The target is a hydrolase from Gammaproteobacteria: MSATYLFDWGDTLMVDFPNALGKMHLWPTVKCIDGATTVLSQLAKDSAIYIATNAADSDEHEIRKAFERVELAQYISGYFCFANTGLNKSTPAFYLEITKNLGVAHEDVIMVGDTFEKDIRPALAAGLSAIWYNPSIIGATTTDANIPLKERQSFHEIHHLDELLTQLEVFR

The starting design is an 83-residue minibinder: MSTDEELEERLMRLFKKLSRLRRAKDDDEDIEKLIEQILKQMERVAKKMDENSENRRLFERMLEYEREELEEYRRRRRRRREQ

A model of the two together, with the target as the first chain:
């Protein structure tokens, strides 16, 4: 059974330059995160990949343009943002709305993101599986004490995107 | 559409209202009170769902998440007033 993957945008697939101004598709320079091309090209062979983000109030057209600039858009099946969901990314309802829109069970969806409290915790609360991309290798300083991880969901921590391909074998 | 499906749709509409409120620029007591009222309404709606439903348990977990976010909002507001 193929899975559905949701990826965060900034500092997960594309570099979020701290001094850049405005929406990412308009930045003078855009850059993908190391490993992003390899992972997305491999996952796209048998899985659906979506972007799940609220960054800078970008809509799906603007997000797609940014991914076109780094040549990743060909691997992405769709884009979810506040403009087309009506929900904030850092809430569980955002993820449930996505699974209903796609017609998939929330247990079959994996969220990949770099910010535990904004990406991982709300996805787990919505019943998704999650992969925390933590390149700084700072350990999980916030366990989800309010949501038992073993009851409805699981998450894994990776430090480079290439490790995602190994972890997905475990989920499969 | 089943009764639980109707309740779930109502909950999702309420979650969307909550998201709009949290995007508002107002950082005042009126926003906090409105968030509290919506959470109480959502709790009442969720209690009408079948008590053995996995979906009810999912929504109840999601509501607990939102209560924690409201408490964090209250803490941020208190800190700003003290500065």
């Amino acid at each position: 059974m193929s899975a559905t993957y949701l990826f965060d945008w900034g500092d997960t697939l594309m570099v979020d330059f701290p001094n850049a101004l405005g929406k990412m598709h308009l930045w003078p320079t855009v850059k993908c995160i190391d490993g992003a091309t390899t992972v997305l090209s491999q996952l796209a062979k048998d899985s659906a990949i979506y972007i799940a983000t609220n960054a800078a109030d970008s809509d799906e057209h603007e997000i797609r343009k940014a991914f076109e600039r780094v040549e990743l858009a060909q691997y992405i099946s769709g884009y979810f943002c506040f403009a087309n969901t009506g929900l904030n990314k850092s809430t569980p309802a955002f993820y449930l709305e996505i699974t209903k829109n796609l017609g998939v069970a929330h247990e079959d969806v994996i969220m990949v993101g770099d910010t535990f409290e904004k990406d991982i915790r709300p996805a787990l609360a919505a019943g998704l599986s999650a992969i925390w991309y933590n390149p700084s290798i700072i350990g999980a300083t916030t366990t989800d004490a309010n949501i038992p991880l073993k009851e409805r969901q699981s998450f894994h921590e990776i430090h480079h995107l290439d490790e995602l391909l190994t972890q997905l074998e475990v989920f499969r | 559409m089943s009764t639980d499906e109707e309740l779930e749709e109502r909950l999702m509409r309420l979650f969307k209202k909550l998201s709009r409120l949290r995007r508002a620029k107002d950082d005042d007591e009126d926003i906090e009170k409105l968030i509290e009222q919506i959470l109480k309404q959502m709790e009442r709606v969720a209690k009408k769902m079948d008590e053995n439903s996995e979906n009810r348990r999912l929504f109840e977990r999601m509501l607990e998440y939102e209560r924690e976010e409201l408490e964090e909002y209250r803490r941020r507001r208190r800190r700003r007033r003290e500065q």

The binder's first helix lies against target Ala93, Glu97 and the loop carrying Leu87 and Asn88. Its third helix covers a largely nonpolar patch, including target Pro92, Leu96 and Ala125, with Arg121 at the edge. Every structure here is a prediction, and the outcomes are computed from those models, not measured. Each mutant is compared with the parent, the best design so far, and all replacements are in the binder.

## Positions 12, 65 and 66

What happens with leucine in place of Met12, phenylalanine in place of Tyr65 and aspartate in place of Glu66?

Result: The combination is predicted to be very harmful. Leu12 shifts from target Ala93 and Glu97 to Leu96 and Lys100. Phe65 lacks the hydroxyl that bonded to target Ser90's backbone, and the shorter Asp66 loses a marginal contact. No single loss can be blamed.

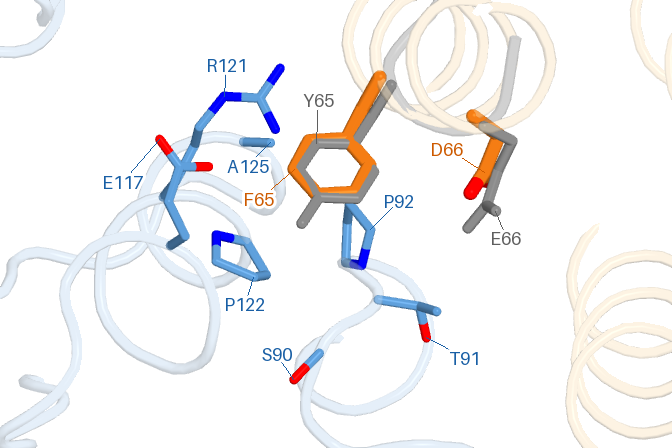
Phe65 and Asp66 near target Ser90, Thr91 and Pro92, with old side chains gray, new ones orange and target residues blue. In every panel, a dashed line is a polar contact in that particular model; the discussion ignores those that don't recur across predictions.

## Positions 15, 19 and 23

How does the first helix fare with tryptophan in place of Phe15, tyrosine in place of Ser19 and glutamine in place of Arg23?

Result: This set is predicted to be harmful. Trp15 still rests on target Ala93, but Tyr19 trades serine's hydrogen bonds with target Asn88 for packing, and Gln23 disengages. Extra bulk apparently cannot make up for those bonds.

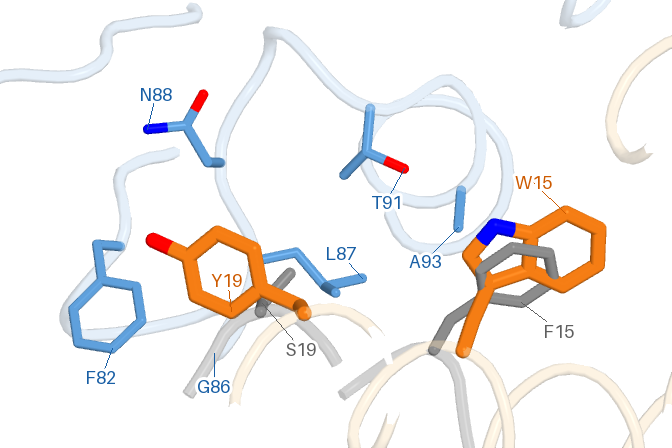
Tyr19 and Trp15 near target Leu87, Asn88 and Ala93.

## Positions 12 and 62

What about leucine in place of Met12 and phenylalanine in place of Met62?

Result: The pair is predicted to be harmful. Phe62 keeps methionine's contacts and reaches target Ala126, which binder Leu58 releases. Leu12 only grazes the target, making it the likelier cause.

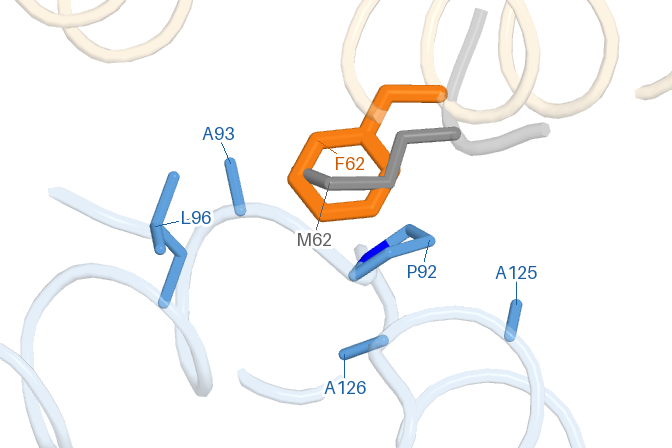
Phe62 among target Pro92, Ala93, Leu96 and Ala126.

## Positions 22 and 59

What follows from asparagine in place of Arg22 and valine in place of Phe59?

Result: These replacements are predicted to be very harmful. Arg22 had only brushed target Asn88, whereas Phe59 had packed against target Leu96, which valine seems too short to reach. Binder Met12 also loses its packing.

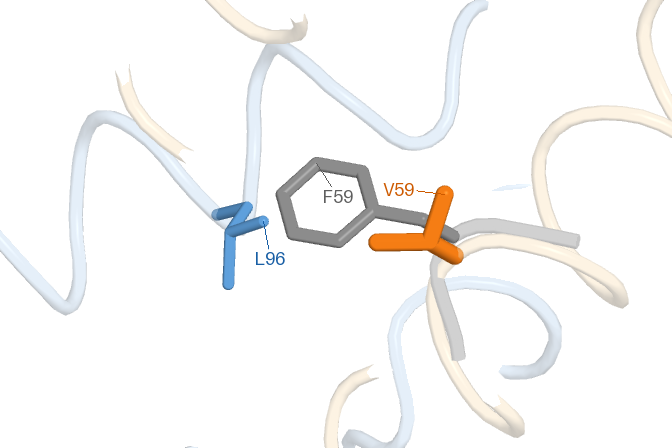
Val59 and target Leu96.

## Positions 68 and 69

How does the third helix respond to tryptophan in place of both Glu68 and Glu69?

Result: The change is predicted to be harmful. Both glutamates formed salt bridges with target Arg121. The uncharged rings cannot, and they find almost nothing to pack against.

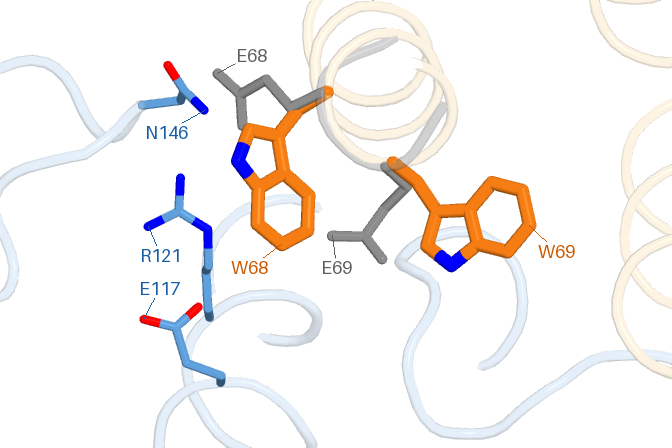
Trp68 and Trp69 near target Glu117 and Arg121.

## Positions 23 and 72

What comes of methionine in place of Arg23 and alanine in place of Glu72?

Result: Together they are predicted to be harmless, though the parent stays. Met23 preserves the packing on target Phe82 and Asn88, which may offset the hydrogen bonds to Asn88 lost here and at binder Ser19's backbone. Position 72 has no steady contact either way.

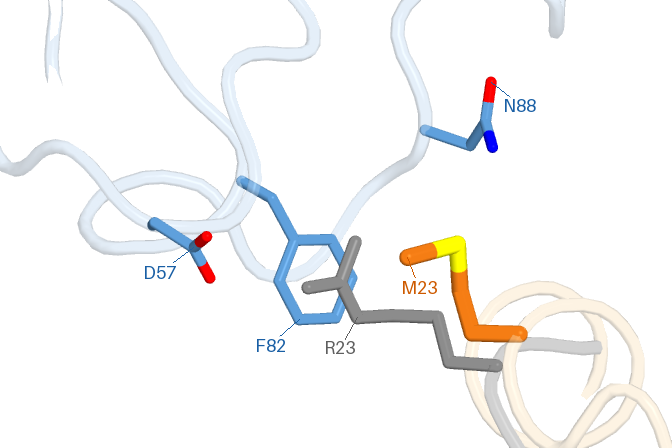
Met23 near target Asp57, Phe82 and Asn88.

## Positions 12, 59 and 66

What if we put alanine in place of Met12, methionine in place of Phe59 and proline in place of Glu66?

Result: This is predicted to be very harmful, and the model cannot place the binder reliably. Lost packing on target Ala93 and Leu96 could contribute, as could proline's tendency to break a helix.

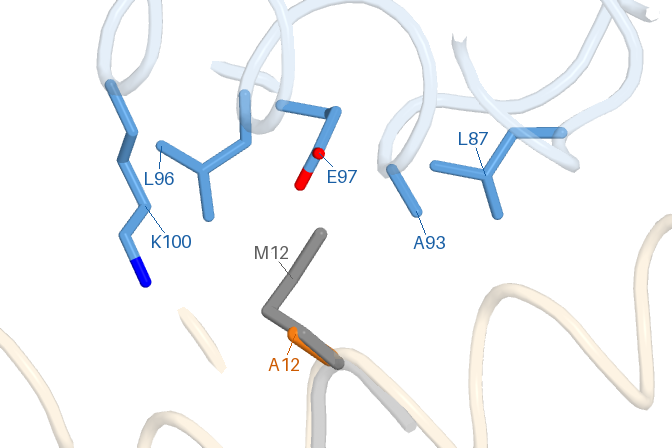
Ala12, overlaid on the parent's pose, near target Ala93 and Glu97.

## Positions 4, 65 and 81

What is the effect of glutamate in place of Asp4, phenylalanine in place of Tyr65 and glutamate in place of Arg81?

Result: All three together are predicted to be harmless, and the parent is retained. Positions 4 and 81 stay clear of the target. Phe65 keeps the packing on target Pro92, Arg121, Pro122 and Ala125, so tyrosine's bond to Ser90 looks dispensable.

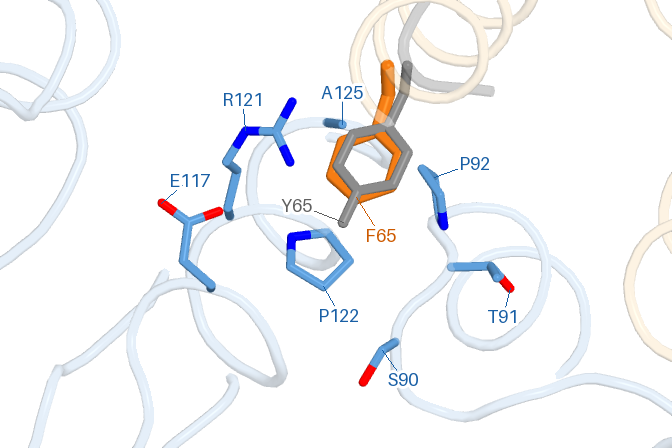
Phe65 near target Ser90, Pro92 and Pro122.

## Positions 12 and 19

What happens with glutamine in place of Met12 and aspartate in place of Ser19?

Result: The pairing is predicted to be very harmful. Polar Gln12 abandons target Ala93 and Glu97, and Asp19 merely skims the target loop. Binder Ser19's hydrogen bonds to target Asn88 vanish, along with Arg23's.

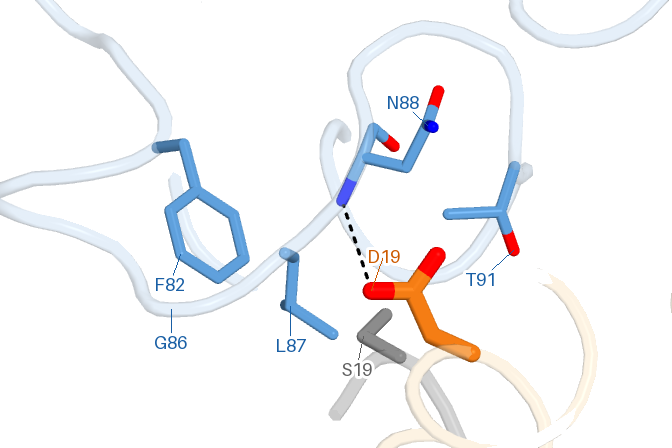
Asp19 beside target Leu87 and Asn88.

## Positions 12 and 19 again

And with valine in place of Met12, alongside aspartate in place of Ser19?

Result: This too is predicted to be very harmful. Asp19 bonds to target Asn88's backbone, but Val12 makes no steady contact, and binder Arg23 and Leu58 let go of target Asn88 and Leu96, respectively. Nonpolar character at position 12 may not suffice without methionine's reach.

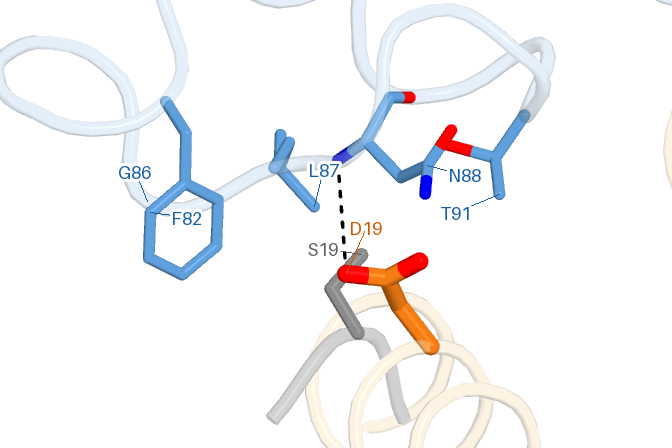
Asp19 near target Gly86, Leu87 and Asn88.

## Positions 19, 23 and 54

How does the binder fare with phenylalanine in place of Ser19, tryptophan in place of Arg23 and phenylalanine in place of Glu54?

Result: The three rings are predicted to be very harmful. Phe54 removes a like-charge approach to target Glu107 and packs on His106. However, Phe19 and Trp23 make no hydrogen bonds to target Asn88, and Trp23 hardly touches it, again suggesting that bulk suits this loop poorly.

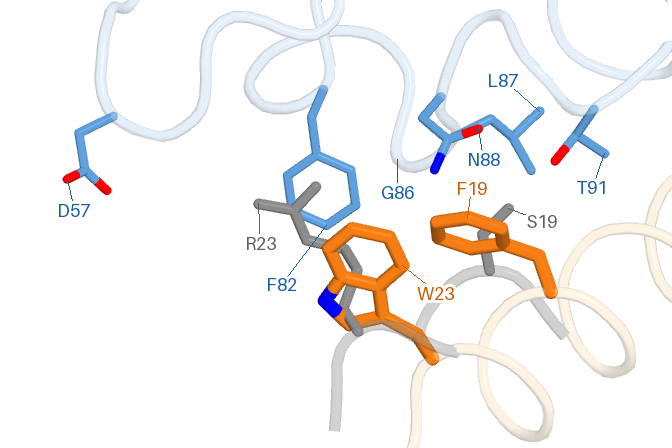
Phe19 and Trp23 near target Phe82, Leu87 and Asn88.

## Positions 8 and 65

What about threonine in place of Glu8 and phenylalanine in place of Tyr65?

Result: This pair is predicted to be helpful, and the mutant becomes the parent. Phe65 keeps tyrosine's packing without the bond to target Ser90, while position 8 has no steady contact before or after. The contacts do not explain the gain, and Phe65 brought none in earlier combinations.

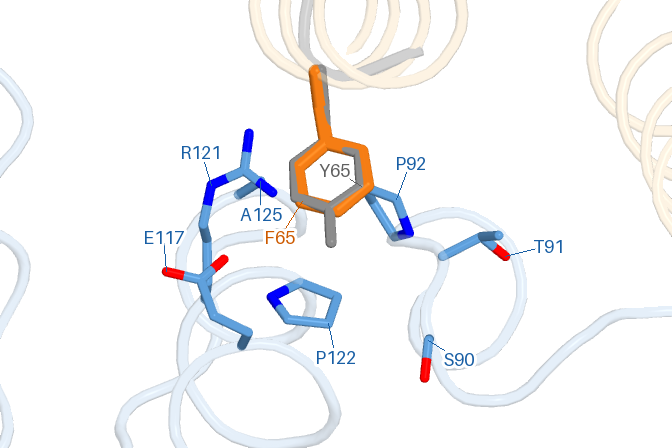
Phe65 among target Pro92, Arg121, Pro122 and Ala125.

## Positions 15, 23 and 69

What follows from tryptophan in place of Phe15, lysine in place of Arg23 and alanine in place of Glu69?

Result: The set is predicted to be harmless, but is not carried forward. Lys23 loses target Asn88 yet keeps Phe82 and the salt bridge this parent makes with Asp57. Ala69 gives up its bridge to target Arg121. New hydrogen bonds from binder Trp15 and Glu66 to target Thr91 may compensate.

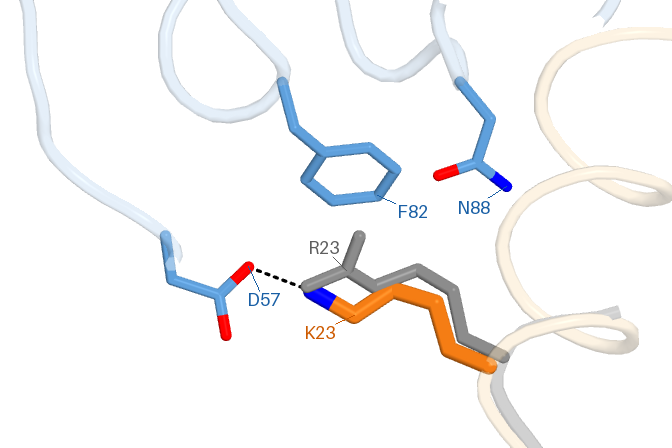
Lys23 near target Asp57, Phe82 and Asn88.

## Positions 16 and 23

What comes of arginine in place of Lys16 and methionine in place of Arg23?

Result: Here the change is predicted to be harmful. Arg16 reproduces lysine's contacts with target Leu87 and Glu97. Met23 keeps only target Phe82, and binder Ser19's backbone bond to target Asn88 goes. Methionine was tolerated earlier, perhaps because it still packed on Asn88 and had no Asp57 bridge to lose.

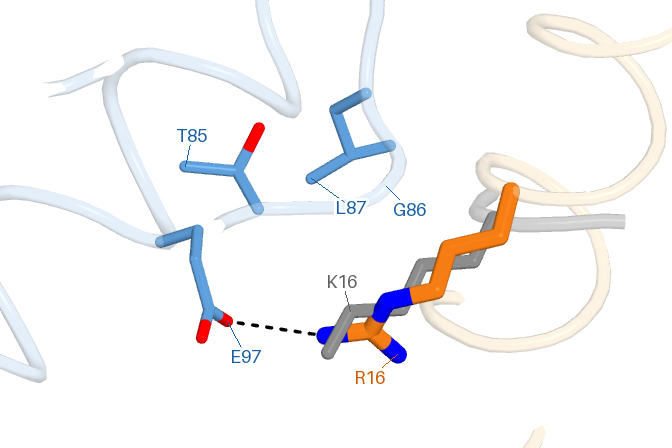
Arg16 near target Leu87 and Glu97.

## Positions 9, 65 and 69

What if we put methionine in place of Glu9, isoleucine in place of Phe65 and leucine in place of Glu69?

Result: The combination is predicted to be very harmful, leaving the binding arrangement uncertain. Glu9 had no steady contact, and Glu69 has been replaced before without harm. Suspicion falls on losing the flat ring against target Pro92 and Pro122.

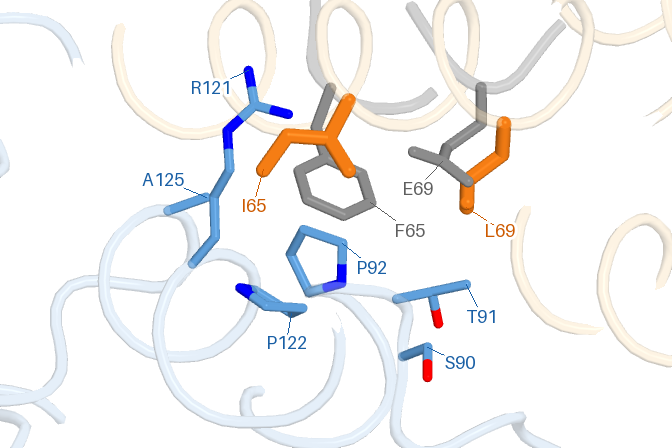
Ile65 and Leu69 near target Pro92, Arg121 and Pro122.

## Positions 19, 58 and 61

What is the effect of valine in place of Ser19, methionine in place of Leu58 and glutamine in place of Arg61?

Result: These are predicted to be very harmful, and no dependable model of the complex emerges. In the parent, Ser19 bonds to target Asn88, Leu58 packs on target Leu96 and Ala126, and Arg61 bonds to target Ala125's backbone. Disturbing any of them could matter.

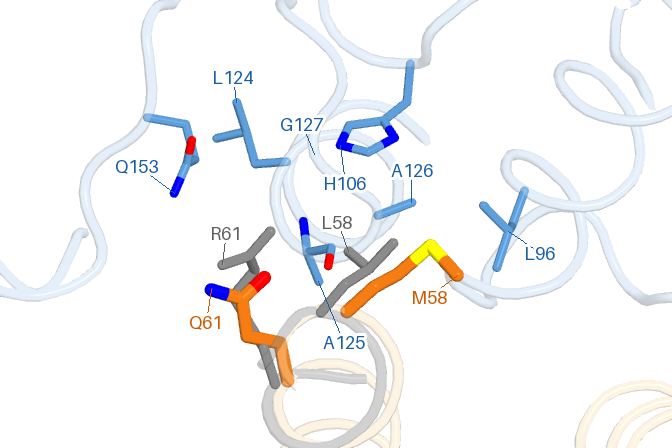
Met58 and Gln61, overlaid on the parent's pose, near target Leu96, Ala125 and Ala126.

## Positions 23, 59 and 65

What happens with tyrosine in place of Arg23, isoleucine in place of Phe59 and glutamate in place of Phe65?

Result: This set is predicted to be very harmful, with the binder's placement unresolved. It removes the charge facing target Asp57 and the rings on target Leu96 and Pro92. Glutamate probably suits the largely nonpolar patch poorly.

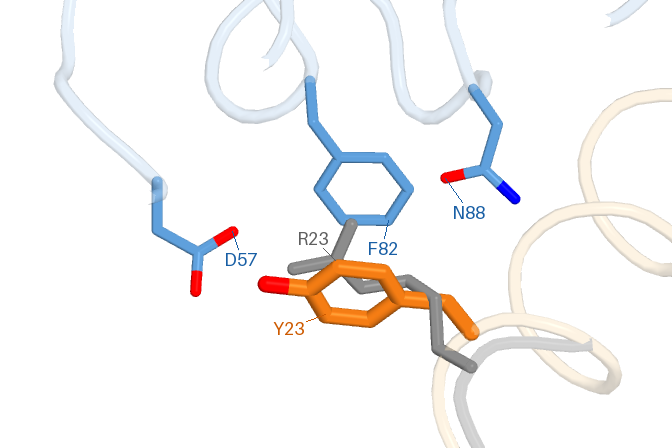
Tyr23, overlaid on the parent's pose, near target Asp57, Phe82 and Asn88.

## Positions 16, 28 and 62

What about arginine in place of Lys16, threonine in place of loop residue Asp28 and phenylalanine in place of Met62?

Result: The combination is predicted to be helpful and is carried forward. Arg16 keeps lysine's contacts, adding packing on target Gly86 and a bond to target Thr85's backbone. Phe62 retains methionine's packing and takes over target Ala126 from binder Leu58, while Thr28 has no steady contact. Binder Glu66 also bonds to target Thr91. Arg16 and Phe62 each appeared earlier in a losing mutant, so neither can claim the credit alone.

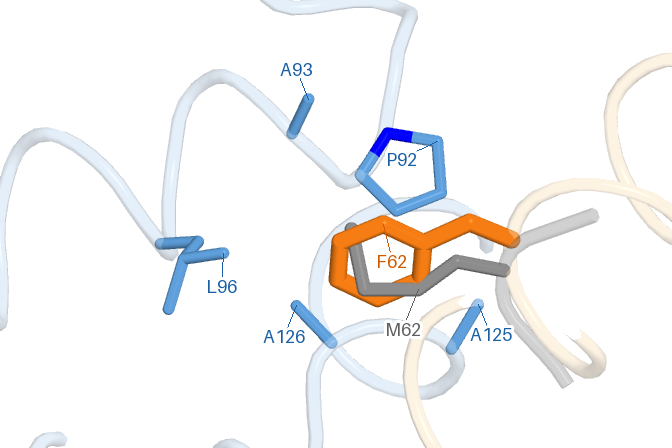
Phe62 against target Pro92, Ala93, Leu96 and Ala126.

## What the predictions favor

The best design carries Thr8, Arg16, Thr28, Phe62 and Phe65, and is predicted to bind better than the start: MSTDEELTERLMRLFRKLSRLRRAKDDTEDIEKLIEQILKQMERVAKKMDENSENRRLFERFLEFEREELEEYRRRRRRRREQ

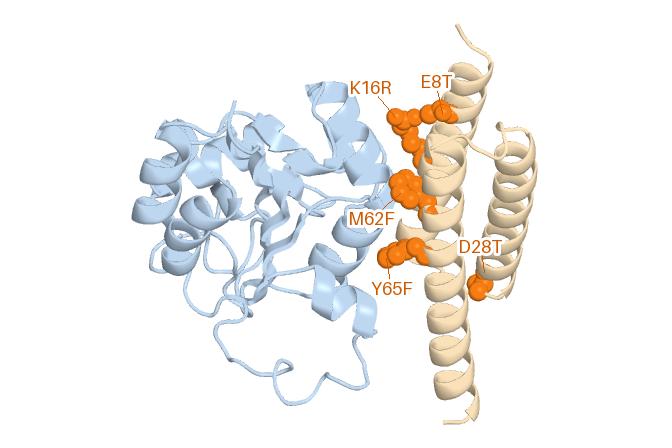
The final complex, with the target pale blue, the binder pale orange and changed side chains as orange spheres.

On the first helix, the predictions favor long, nonpolar Met12 and an aromatic residue at 15 over target Ala93. They favor a positive charge at 16 facing target Glu97, small Ser19 bonding to the target's Asn88 loop, and a long side chain at 23, preferably positive, against target Phe82.

On the third helix, they favor Leu58 and phenylalanines at 59, 62 and 65 over the target patch formed by Pro92, Leu96, Pro122 and Ala125. Polar contacts line its rim, with binder Arg61 bonding to target Ala125's backbone and a glutamate at 68 or 69, or both, meeting target Arg121.

The models argue against replacing Met12, Ser19 or Phe59, removing the ring at 65, or giving up both glutamates. Since replacements always came in groups, these preferences are inferred from recurring patterns.